The target is TBC1 domain family member whacked (wkd) from Drosophila melanogaster.

Target sequence: MATAPRSLDTISLCSTVSSCPDRNGFYGGFQRTDKPKEPLSKAQIIAREKKWLYMIDNWSIYMSKNYKKIRDRCRKGIPKSVRPKAWFYLSGAYLLKKKNPNVYNELLEKPGNPTTIEEIKKDKHRQFPFHEMFLDEQKVGQIELFNVLKAYSIYNPKVGFCQAQAPIAAFLLMHLPAEDAFWVFVSVCDVYLQDYFIPGLEVIQNDAGILEGLLKKTCPPVYRHLQKHKVEPLLYMTDWFLCAMTRTLPWETLLRVWDCFLAEGIRVIFKVALVIIGASLSRHKVRKTCTGLCETLAVLRSPEEHIVEEEFIINNMMRLNLRVEDFQIEHTRQKARRAKQKAQQEAESSGSGNGHRRNMPTL

Starting nanobody, numbered sequentially along the chain: QVQLVESGGGMVQPGGSLRLSCAASGFTFSSYYMSWVRRAPGKGPEWVSTISDSGDWTSYAESVEGRFTISRDNAKNTLYLQMNSLKPEDTALYYCAKSDYEEWMGDFDYWGQGTQVTVSS

Predicted structure:
């Protein structure tokens, strides 16, 4: 009946794949966002909404005297109806916007760097390509995505535009009006992911080392497997951290992780990464099938569906009681390692200038 | 056949102490992370603490950190929970638990029968 390529090309005739967006705005079923979430009654949802609205109305008091309550309610999940407003407050964007009432519109009036503008135009089409907001060049979503990224590139010219920022900006625009999304985006890029997007990407390289040290501490057999097969952290974690999981997690899990991330900071991204790495490779049977680098990377880059489910991720990251001291120890270790590498590189350039450093671990 | 048998529960006043034990059999105990989970009346399961296979790494729920100490004796295939400064909200049925994962993550696939801890004045 159907010929292989052409019949598949008429997928539009498969009405179950969809001519209508799902409840989160996605067409075609390519993102599994239709999974029902019915653990709470209508009364429970309303009670949580009331608690959140009260907390937002008293935000400065809660932030100064009862931050633990904010954190704990984020860990339970922010009700969909209040999540955009909660994120606006959690990020501190409400203060940024209040302090800078005309800045976003002023930035939009500026021409921007032509090279940066072309980079943004090329990249914005790849963000959430099956979501109704981003399907059409002339739709408000594509225009707003361009505007937010352009405004940011002018706002912080030290960074300009980094390709990893586009999925973050697009994600925020799915929840917030453009100016509000811009200020949350500024907070995420400049505070939560401070210096991640500076050319050279040195901060993410340092954080890759911290992740490896934490893995050694919490999951030694998994750490040894990665070392044995020379699976360096940057090979699998770069997209996870630079995009704040926006390209990595299923929709409902991504929302829950961001509820925690905006409350607790980058430590959440580290914990989620450790859950994914650990759960993917902690079973001996799985490690036995991962006989080399490629097989191990495939497992990490395509984790089993149950590992990235929201309750699995949230519950298991809560079991990971990583204290500030644990991060400080690893930060100090990585600072010392970087200083040694810099001194070695300087000695080699002054003495020889021609060594090939293939297979040297950058850790 | 994985078997986990908890003991050491009882009645204690607030501020008191108890030490729970869990005898494990049917698997290579020393190769697995082990956990304590509790279920308070009318509530679902709550993770309490996890200890690594060697005992070198431990993790605690925020509600018990500083008061509870998890430990293990791999020669005796036994898991322990020392509970100090007990509070009424610690009243629960305490379970020794293990998952199919060898590390700290995963669902708790194997449970003991539990041992009751009651903290009341």
């Amino acid at each position: 009946m159907a010929t292989a390529p052409r019949s598949l090309d008429t997928i539009s005739l498969c009405s179950t794949v969809s001519s209508c967006p799902d409840r989160n705005g996605f067409y075609g079923g390519f993102q599994r966002t239709d999974k029902p979430k019915e653990p709470l009654s209508k009364a429970q949802i309303i009670a949580r909404e009331k608690k959140w609205l009260y907390m937002i109305d008293n935000w400065s008091i809660y932030m100064s005297k009862n931050y633990k309550k904010i954190r704990d309610r984020c860990r339970k999940g922010i009700p969909k109806s209040v999540r955009p407003k909660a994120w606006f407050y959690l990020s501190g964007a409400y203060l940024l916007k209040k302090k800078n009432p005309n800045v976003y519109n002023e930035l939009l009036e500026k021409p921007g760097n032509p090279t940066t503008i072309e980079e943004i135009k090329k990249d914005k089409h790849r963000q959430f390509p099956f979501h109704e907001m981003f399907l059409d060049e002339q739709k408000v979503g594509q225009i707003e995505l361009f505007n937010v990224l352009k405004a940011y590139s002018i706002y912080n010219p030290k960074v300009g535009f980094c390709q990893a920022q586009a999925p973050i900006a697009a994600f925020l625009l799915m929840h917030l009006p453009a100016e509000d999304a811009f200020w949350v985006f500024v907070s995420v890029c400049d505070v939560y992911l401070q210096d991640y997007f500076i050319p050279g990407l040195e901060v993410i390289q340092n954080d890759a080392g911290i992740l490896e040290g934490l893995l050694k501490k919490t999951c030694p057999p998994v750490y040894r497997h990665l070392q044995k097969h020379k699976v360096e952290p940057l090979l699998y974690m770069t997209d996870w951290f630079l995009c704040a999981m926006t390209r990595t997690l299923p929709w409902e899990t991504l929302l829950r992780v961001w509820d925690c991330f905006l409350a607790e900071g980058i430590r959440v991204i580290f914990k989620v990464a450790l859950v994914i790495i650990g759960a993917s490779l902690s079973r001996h049977k799985v490690r036995k099938t991962c006989t080399g680098l490629c097989e191990t990377l495939a497992v990490l880059r395509s984790p089993e569906e149950h590992i990235v489910e929201e309750e699995f991720i949230i519950n298991n990251m809560m079991r990971l009681n990583l204290r500030v001291e644990d991060f400080q120890i690893e930060h100090t270790r990585q600072k010392a390692r970087r200083a040694k590498q810099k001194a070695q590189q300087e000695a080699e350039s002054s003495g020889s200038g021609n060594g090939h450093r293939r297979n040297m671990p950058t850790l | 056949q994985v078997q986990l048998v908890e003991s050491g529960g009882g009645m204690v006043q607030p501020g008191g102490s108890l030490r729970l034990s869990c005898a494990a059999s049917g698997f290579t105990f020393s190769s697995y992370y082990m956990s304590w989970v509790r279920r308070a009346p009318g509530k679902g399961p709550e993770w309490v603490s996890t200890i690594s296979d060697s005992g070198d790494w431990t993790s605690y729920a925020e509600s018990v950190e500083g008061r509870f100490t998890i430990s293990r004796d791999n020669a005796k295939n036994t898991l322990y929970l020392q509970m100090n400064s007990l509070k009424p909200e610690d009243t629960a049925l305490y379970y020794c638990a293990k998952s199919d994962y060898e590390e700290w993550m995963g669902d708790f696939d194997y449970w003991g029968q539990g041992t009751q801890v009651t903290v009341s004045s």

All structures and effects here are computed rather than measured, and come from comparing predicted interfaces.

The first candidate makes two replacements in the starting nanobody, p.Asp56Gly and p.Glu62Asp. Asp56 in CDR2 has no stable partner, while framework Glu62 forms a salt bridge with target Arg71 and lies near the like charge of target Asp72. Computed binding goes down sharply. No reliable binding position emerges, so contacts cannot explain the loss or assign it to either replacement. The starting design remains the current lead.

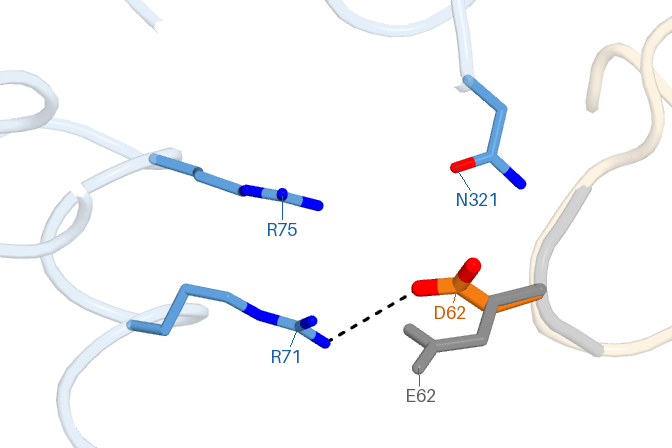
The p.Glu62Asp replacement near target Arg71, Arg75 and Asn321, with the old binder overlaid on the new pose, the old side chain gray, the new one orange and target residues blue. Only one of the repeated predictions is pictured each time, with dashes for its possible hydrogen bonds; some don't hold up in repeat predictions, and the text doesn't count them.

The second candidate alters CDR3 with p.Glu103Asp and p.Met105Phe. Glu103 rests against target Cys219, Pro221 and Ser282, and Met105 against target Gly278, Ala279, Ser282 and Asn316. The pair is expected to hurt badly. Asp103 keeps the Pro221 contact and forms a salt bridge with target Arg287, while Phe105 meets target Asn316, Arg319 and Leu320. Binder Trp104 loses target Thr218 and Leu274, and binder Gly106 loses its backbone hydrogen bond to Asn316, suggesting that the new contacts come at the cost of the loop's fit.

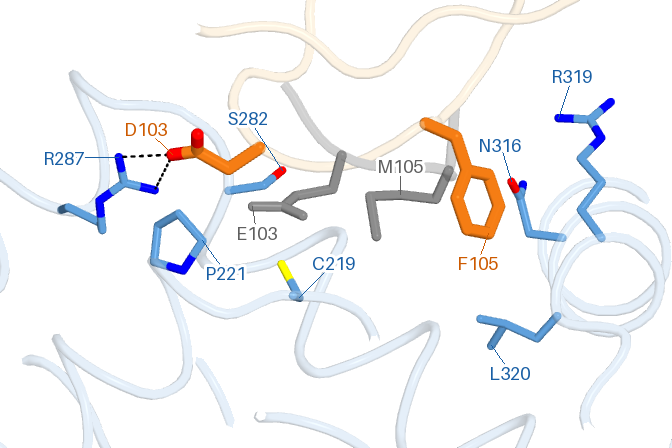
The p.Glu103Asp and p.Met105Phe replacements among target Pro221, Arg287, Asn316, Arg319 and Leu320.

The third candidate carries only p.Met105Leu, changing the side chain that lies on target Gly278, Ala279, Ser282 and Asn316. The modelled interface deteriorates severely, and the nanobody cannot be placed with confidence. Leucine is hydrophobic too, but it is branched and less adaptable than methionine, which may matter in this version of the loop.

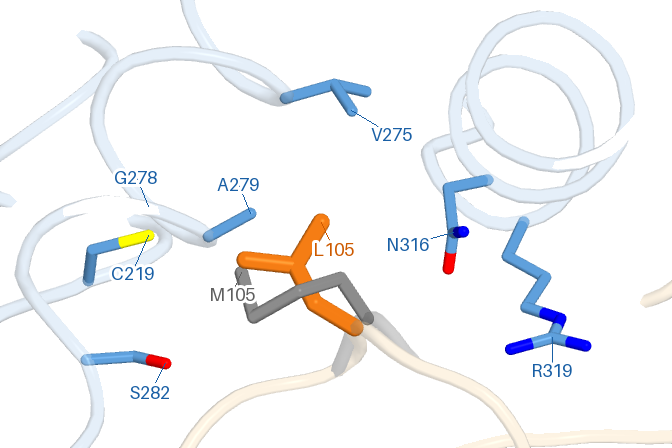
The p.Met105Leu replacement beside target Val275, Gly278, Ala279, Ser282 and Asn316.

In the fourth candidate, p.Glu103Thr shortens the CDR3 side chain that touches target Cys219, Pro221 and Ser282. Computed binding goes up, and this becomes the current lead. Thr103 retains Cys219 and Ser282, while binder Trp104 gains contact with target Arg319 and binder Met105 with target Val275. A smaller, uncharged residue probably lets its neighbours settle against the target helices.

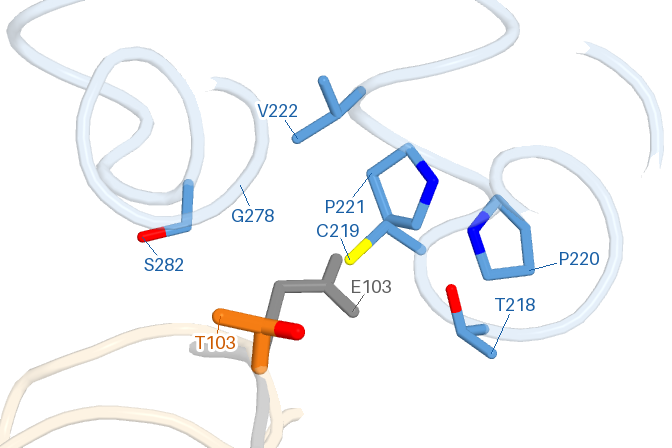
The p.Glu103Thr replacement with target Cys219, Pro221 and Ser282.

The fifth candidate introduces p.Thr103Asp where threonine sits against target Cys219 and Ser282. This is predicted to be very harmful. Aspartate keeps both contacts and adds a hydrogen bond to Ser282, but the nanobody shifts. The cost of partly burying a negative charge may outweigh that bond.

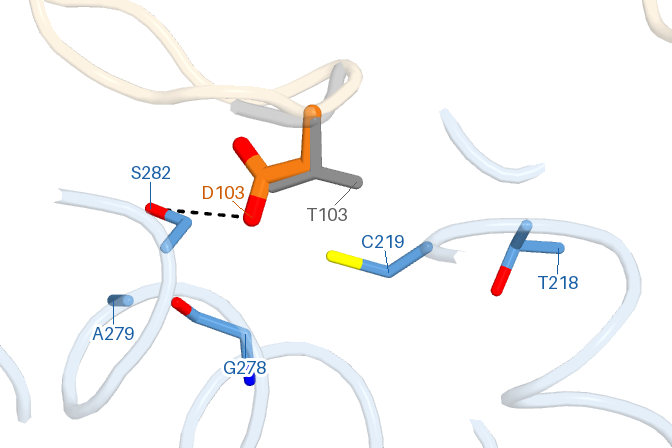
An overlay for p.Thr103Asp, showing target Thr218, Cys219 and Ser282.

The sixth candidate combines p.Thr103Gly and p.Met105Phe. In the current lead, Thr103 touches target Cys219 and Ser282, and Met105 covers target Val275, Gly278, Ala279 and Asn316. Computed binding is essentially unchanged, and neither replacement is kept. Gly103 makes no lasting contact, but Phe105 reaches Cys219 and Ser282 as well as Gly278, Ala279 and Asn316. The ring seems to occupy room that the threonine vacates, so the changes may offset each other.

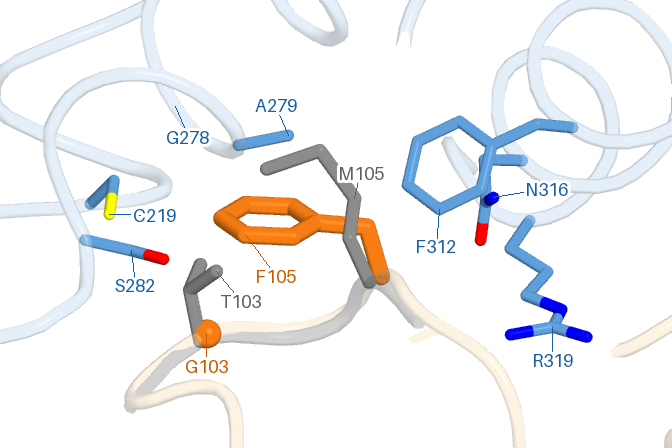
The p.Thr103Gly and p.Met105Phe replacements facing target Cys219, Gly278, Ala279, Ser282 and Asn316.

The seventh candidate brings together p.Ser31Asp and p.Ser35His in CDR1, p.Glu62Asp in the framework and p.Ser99Thr in CDR3. None of the serines engages the target steadily, whereas Glu62 pairs with target Arg71. The set is expected to hurt and is dropped. Asp31 only grazes target His284, and His35 and Thr99 only brush target Arg319. Asp62 keeps the salt bridge, but binder Ser59 and Glu65 lose hydrogen bonds to target Asn321. Those losses may outweigh gains elsewhere, though no single replacement can be blamed.

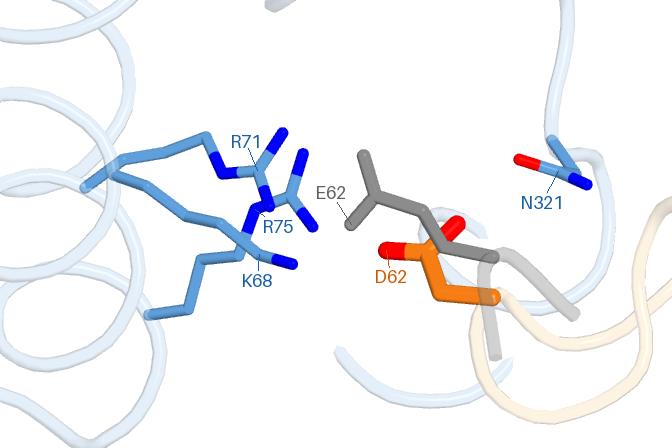
The p.Glu62Asp replacement with target Lys68, Arg71, Arg75 and Asn321.

The eighth candidate pairs p.Ser59Asn with p.Met105Leu. Ser59 in CDR2 hydrogen-bonds to the target backbone at Arg319 and Asn321, and Met105 lies on target Val275, Gly278, Ala279 and Asn316. The modelled interface improves, and both replacements enter the current lead. Asn59 bonds to the Asn321 backbone and also rests against that residue, while Leu105 keeps methionine's partners. The nanobody moves, giving its Thr103 a hydrogen bond to target Ser282 and taking its Glu62 away from target Asp72. Given the third candidate, the effect of leucine appears to depend on the rest of the binder.

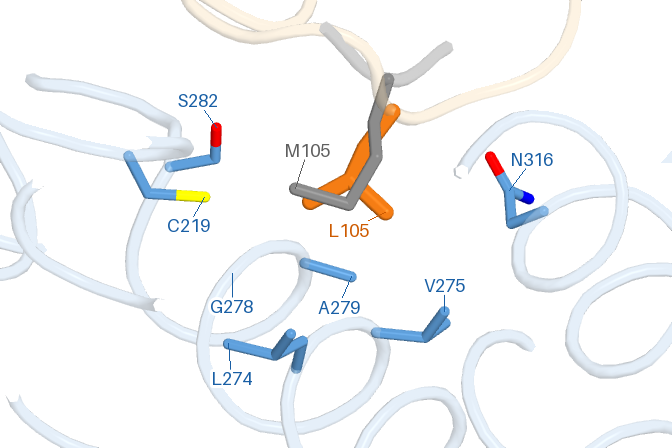
The p.Met105Leu replacement against target Val275, Gly278, Ala279 and Asn316.

The ninth candidate applies p.Asn59Ser alone, removing the amide that bonds to and leans on target Asn321. Computed binding goes down. Serine recovers its bonds to the target backbone at Arg319 and Asn321, but the pose changes, binder Glu62 again approaches target Asp72, and binder Trp104 loses target Asn316. This isolates a predicted benefit of Asn59, which probably holds the nanobody in a more favorable orientation.

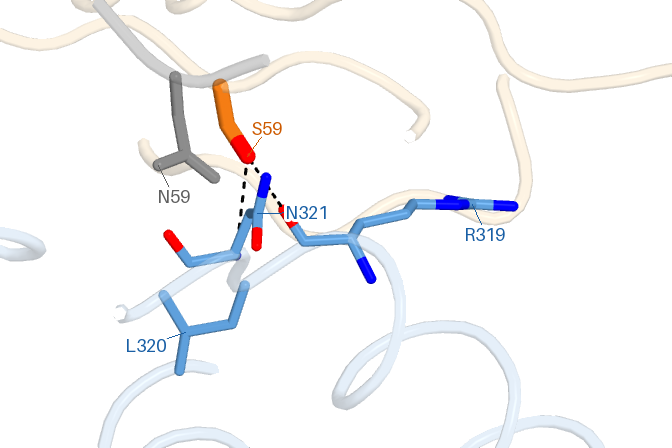
The p.Asn59Ser replacement next to target Arg319, Leu320 and Asn321.

The tenth candidate makes p.Asn59Ser together with p.Glu62Asp, at residues that engage target Asn321 and Arg71 respectively. The modelled interface deteriorates greatly. Ser59 again bonds to the target backbone and Asp62 forms salt bridges with target Arg71 and Arg75, yet the nanobody shifts. Its Tyr33 loses a hydrogen bond to the backbone of target Thr218, and its Trp57 leaves target Leu320. The drop exceeds that of p.Asn59Ser alone, so the shorter acid appears to add harm, perhaps by drawing the framework out of position.

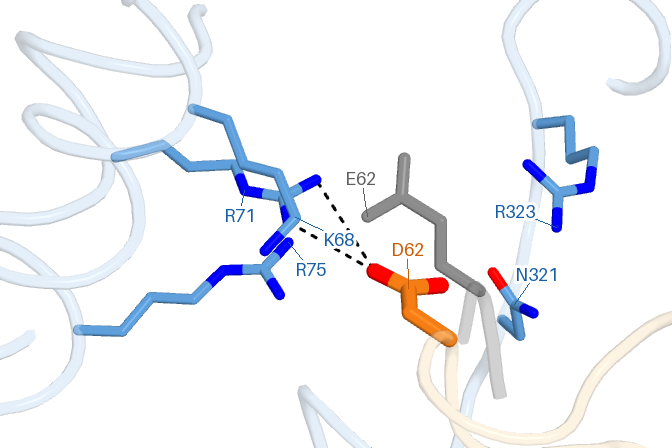
The p.Glu62Asp replacement among target Arg71, Arg75, Asn321 and Arg323.

The eleventh candidate carries p.Asn59Ser, p.Thr103Asn and p.Leu105Phe. On the target, Asn59 holds Asn321, Thr103 touches Cys219 and bonds to Ser282, and Leu105 covers Val275, Gly278, Ala279 and Asn316. The combination is predicted to be highly harmful. It yields no dependable pose from which to read contacts. Losing Asn59 likely contributes, and phenylalanine may have less room near asparagine than near glycine.

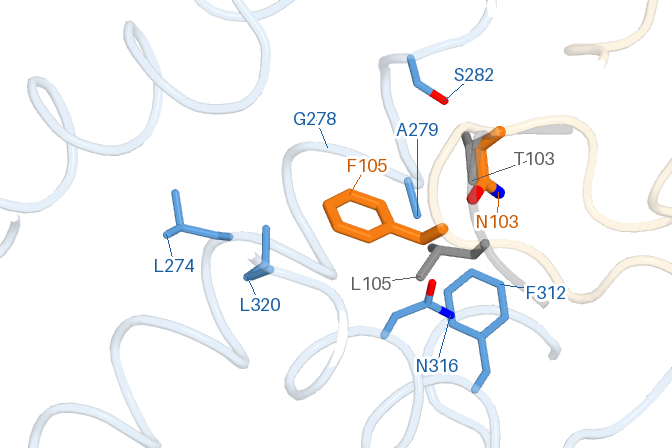
An overlay for p.Thr103Asn and p.Leu105Phe, showing target Gly278, Ala279, Ser282 and Asn316.

In the twelfth candidate, p.Phe108Asn exchanges a CDR3 ring lying against target Arg319 for a small polar group. It is expected to help, and joins the current lead. Asn108 makes only glancing contact with target Arg283, but the nanobody repositions. Its Ser35 now bonds to Arg319, its Tyr101 meets target Phe312, and its Thr103 bonds to the backbone of target Thr218 instead of to Ser282, although its Trp104 leaves target Cys219. The gain probably owes more to removing the ring than to any contact made by asparagine.

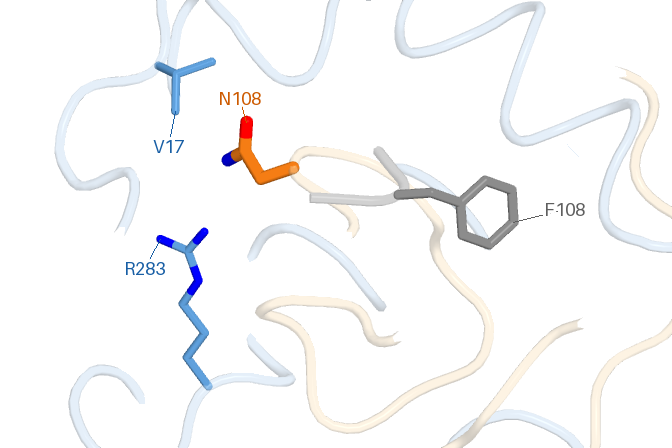
An overlay for p.Phe108Asn, showing target Val17 and Arg283.

The thirteenth candidate combines p.Thr103Gly and p.Leu105Met. Thr103 bonds to the backbone of target Thr218 and touches target Cys219 and Ser282, while Leu105 sits on target Val275, Gly278, Ala279 and Asn316. Computed binding goes up slightly, and both pass into the current lead. Gly103 has no regular partner, and Met105 keeps all of leucine's except Val275. As the pose adjusts, target Arg319 trades its hydrogen bond with binder Ser35 for one with the backbone of binder Trp104. Added flexibility may help the loop settle, but the two effects cannot be separated.

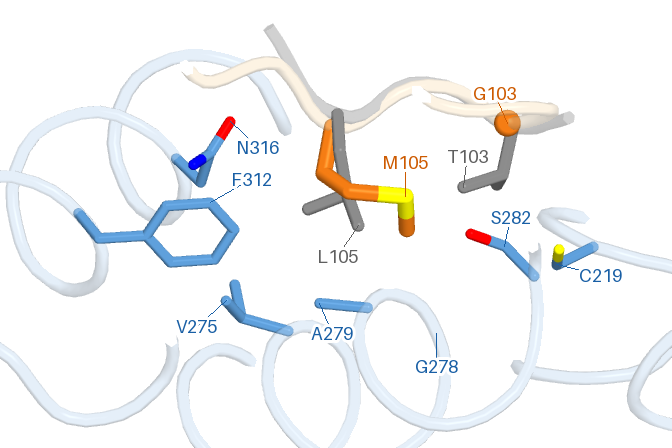
The p.Thr103Gly and p.Leu105Met replacements near target Cys219, Gly278, Ala279 and Asn316.

The fourteenth candidate introduces p.Trp57Tyr and p.Asp107Trp. Trp57 in CDR2 spans target Lys217, Thr218 and Leu320, and Asp107 in CDR3 touches target Phe312. Computed binding goes down steeply, so the current lead stands. Trp107 reaches target Gly278 and Ala279 as well as Phe312, while Tyr57 moves to target His284 and bonds to target Arg287. Binder Tyr33 leaves Thr218 for His284, and binder Trp47 loses target Arg319 and Asn321. The smaller ring at 57, the added bulk at 107, or both may displace the nanobody.

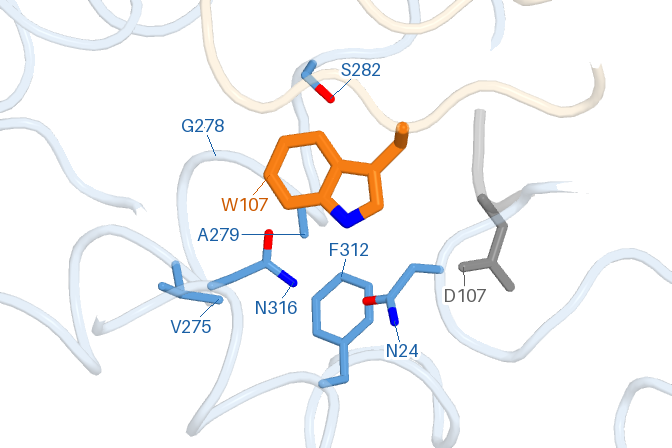
An overlay for p.Asp107Trp, showing target Gly278, Ala279 and Phe312.

The best design overall is the thirteenth candidate, which has a confidently modelled interface and far better predicted binding than the starting nanobody. Its net replacements are p.Ser59Asn, p.Glu103Gly and p.Phe108Asn, with methionine restored at 105.

Final sequence: QVQLVESGGGMVQPGGSLRLSCAASGFTFSSYYMSWVRRAPGKGPEWVSTISDSGDWTNYAESVEGRFTISRDNAKNTLYLQMNSLKPEDTALYYCAKSDYEGWMGDNDYWGQGTQVTVSS

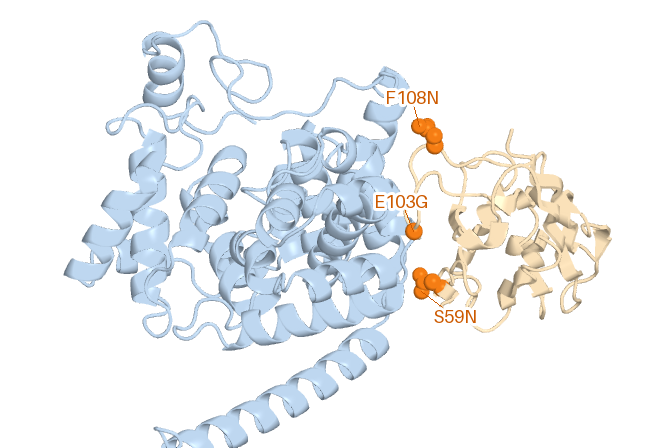
The final complex, with the target pale blue, the binder pale orange and the side chains that differ from the start as orange spheres.

The predictions favor a binder that lays a hydrophobic CDR3 across the target helices. Binder Trp104 covers target Thr218, Leu274, Val275, Asn316 and Leu320, and binder Tyr101 rests on target Ala279, Arg283 and Phe312 while bonding to His306. Binder position 105 suits a hydrophobic side chain against target Gly278, Ala279 and Asn316: methionine fits, while leucine and phenylalanine are tolerated only in some combinations. Nearby, the predictions prefer a small uncharged residue at binder position 103, either threonine or glycine, and asparagine over phenylalanine at 108.

Outside CDR3, they favor keeping binder Tyr33 and Trp57 at target Thr218, binder Trp47 at target Arg319, binder Asn59, Tyr60 and Glu65 around target Asn321, and the salt bridges from binder Glu62 and Glu65 to target Arg71 and Arg323. They argue against aspartate at binder position 103 or 62, and against combining tyrosine at 57 with tryptophan at 107. An added salt bridge or hydrogen bond is not expected to pay off if it pulls the aromatic residues away from their partners.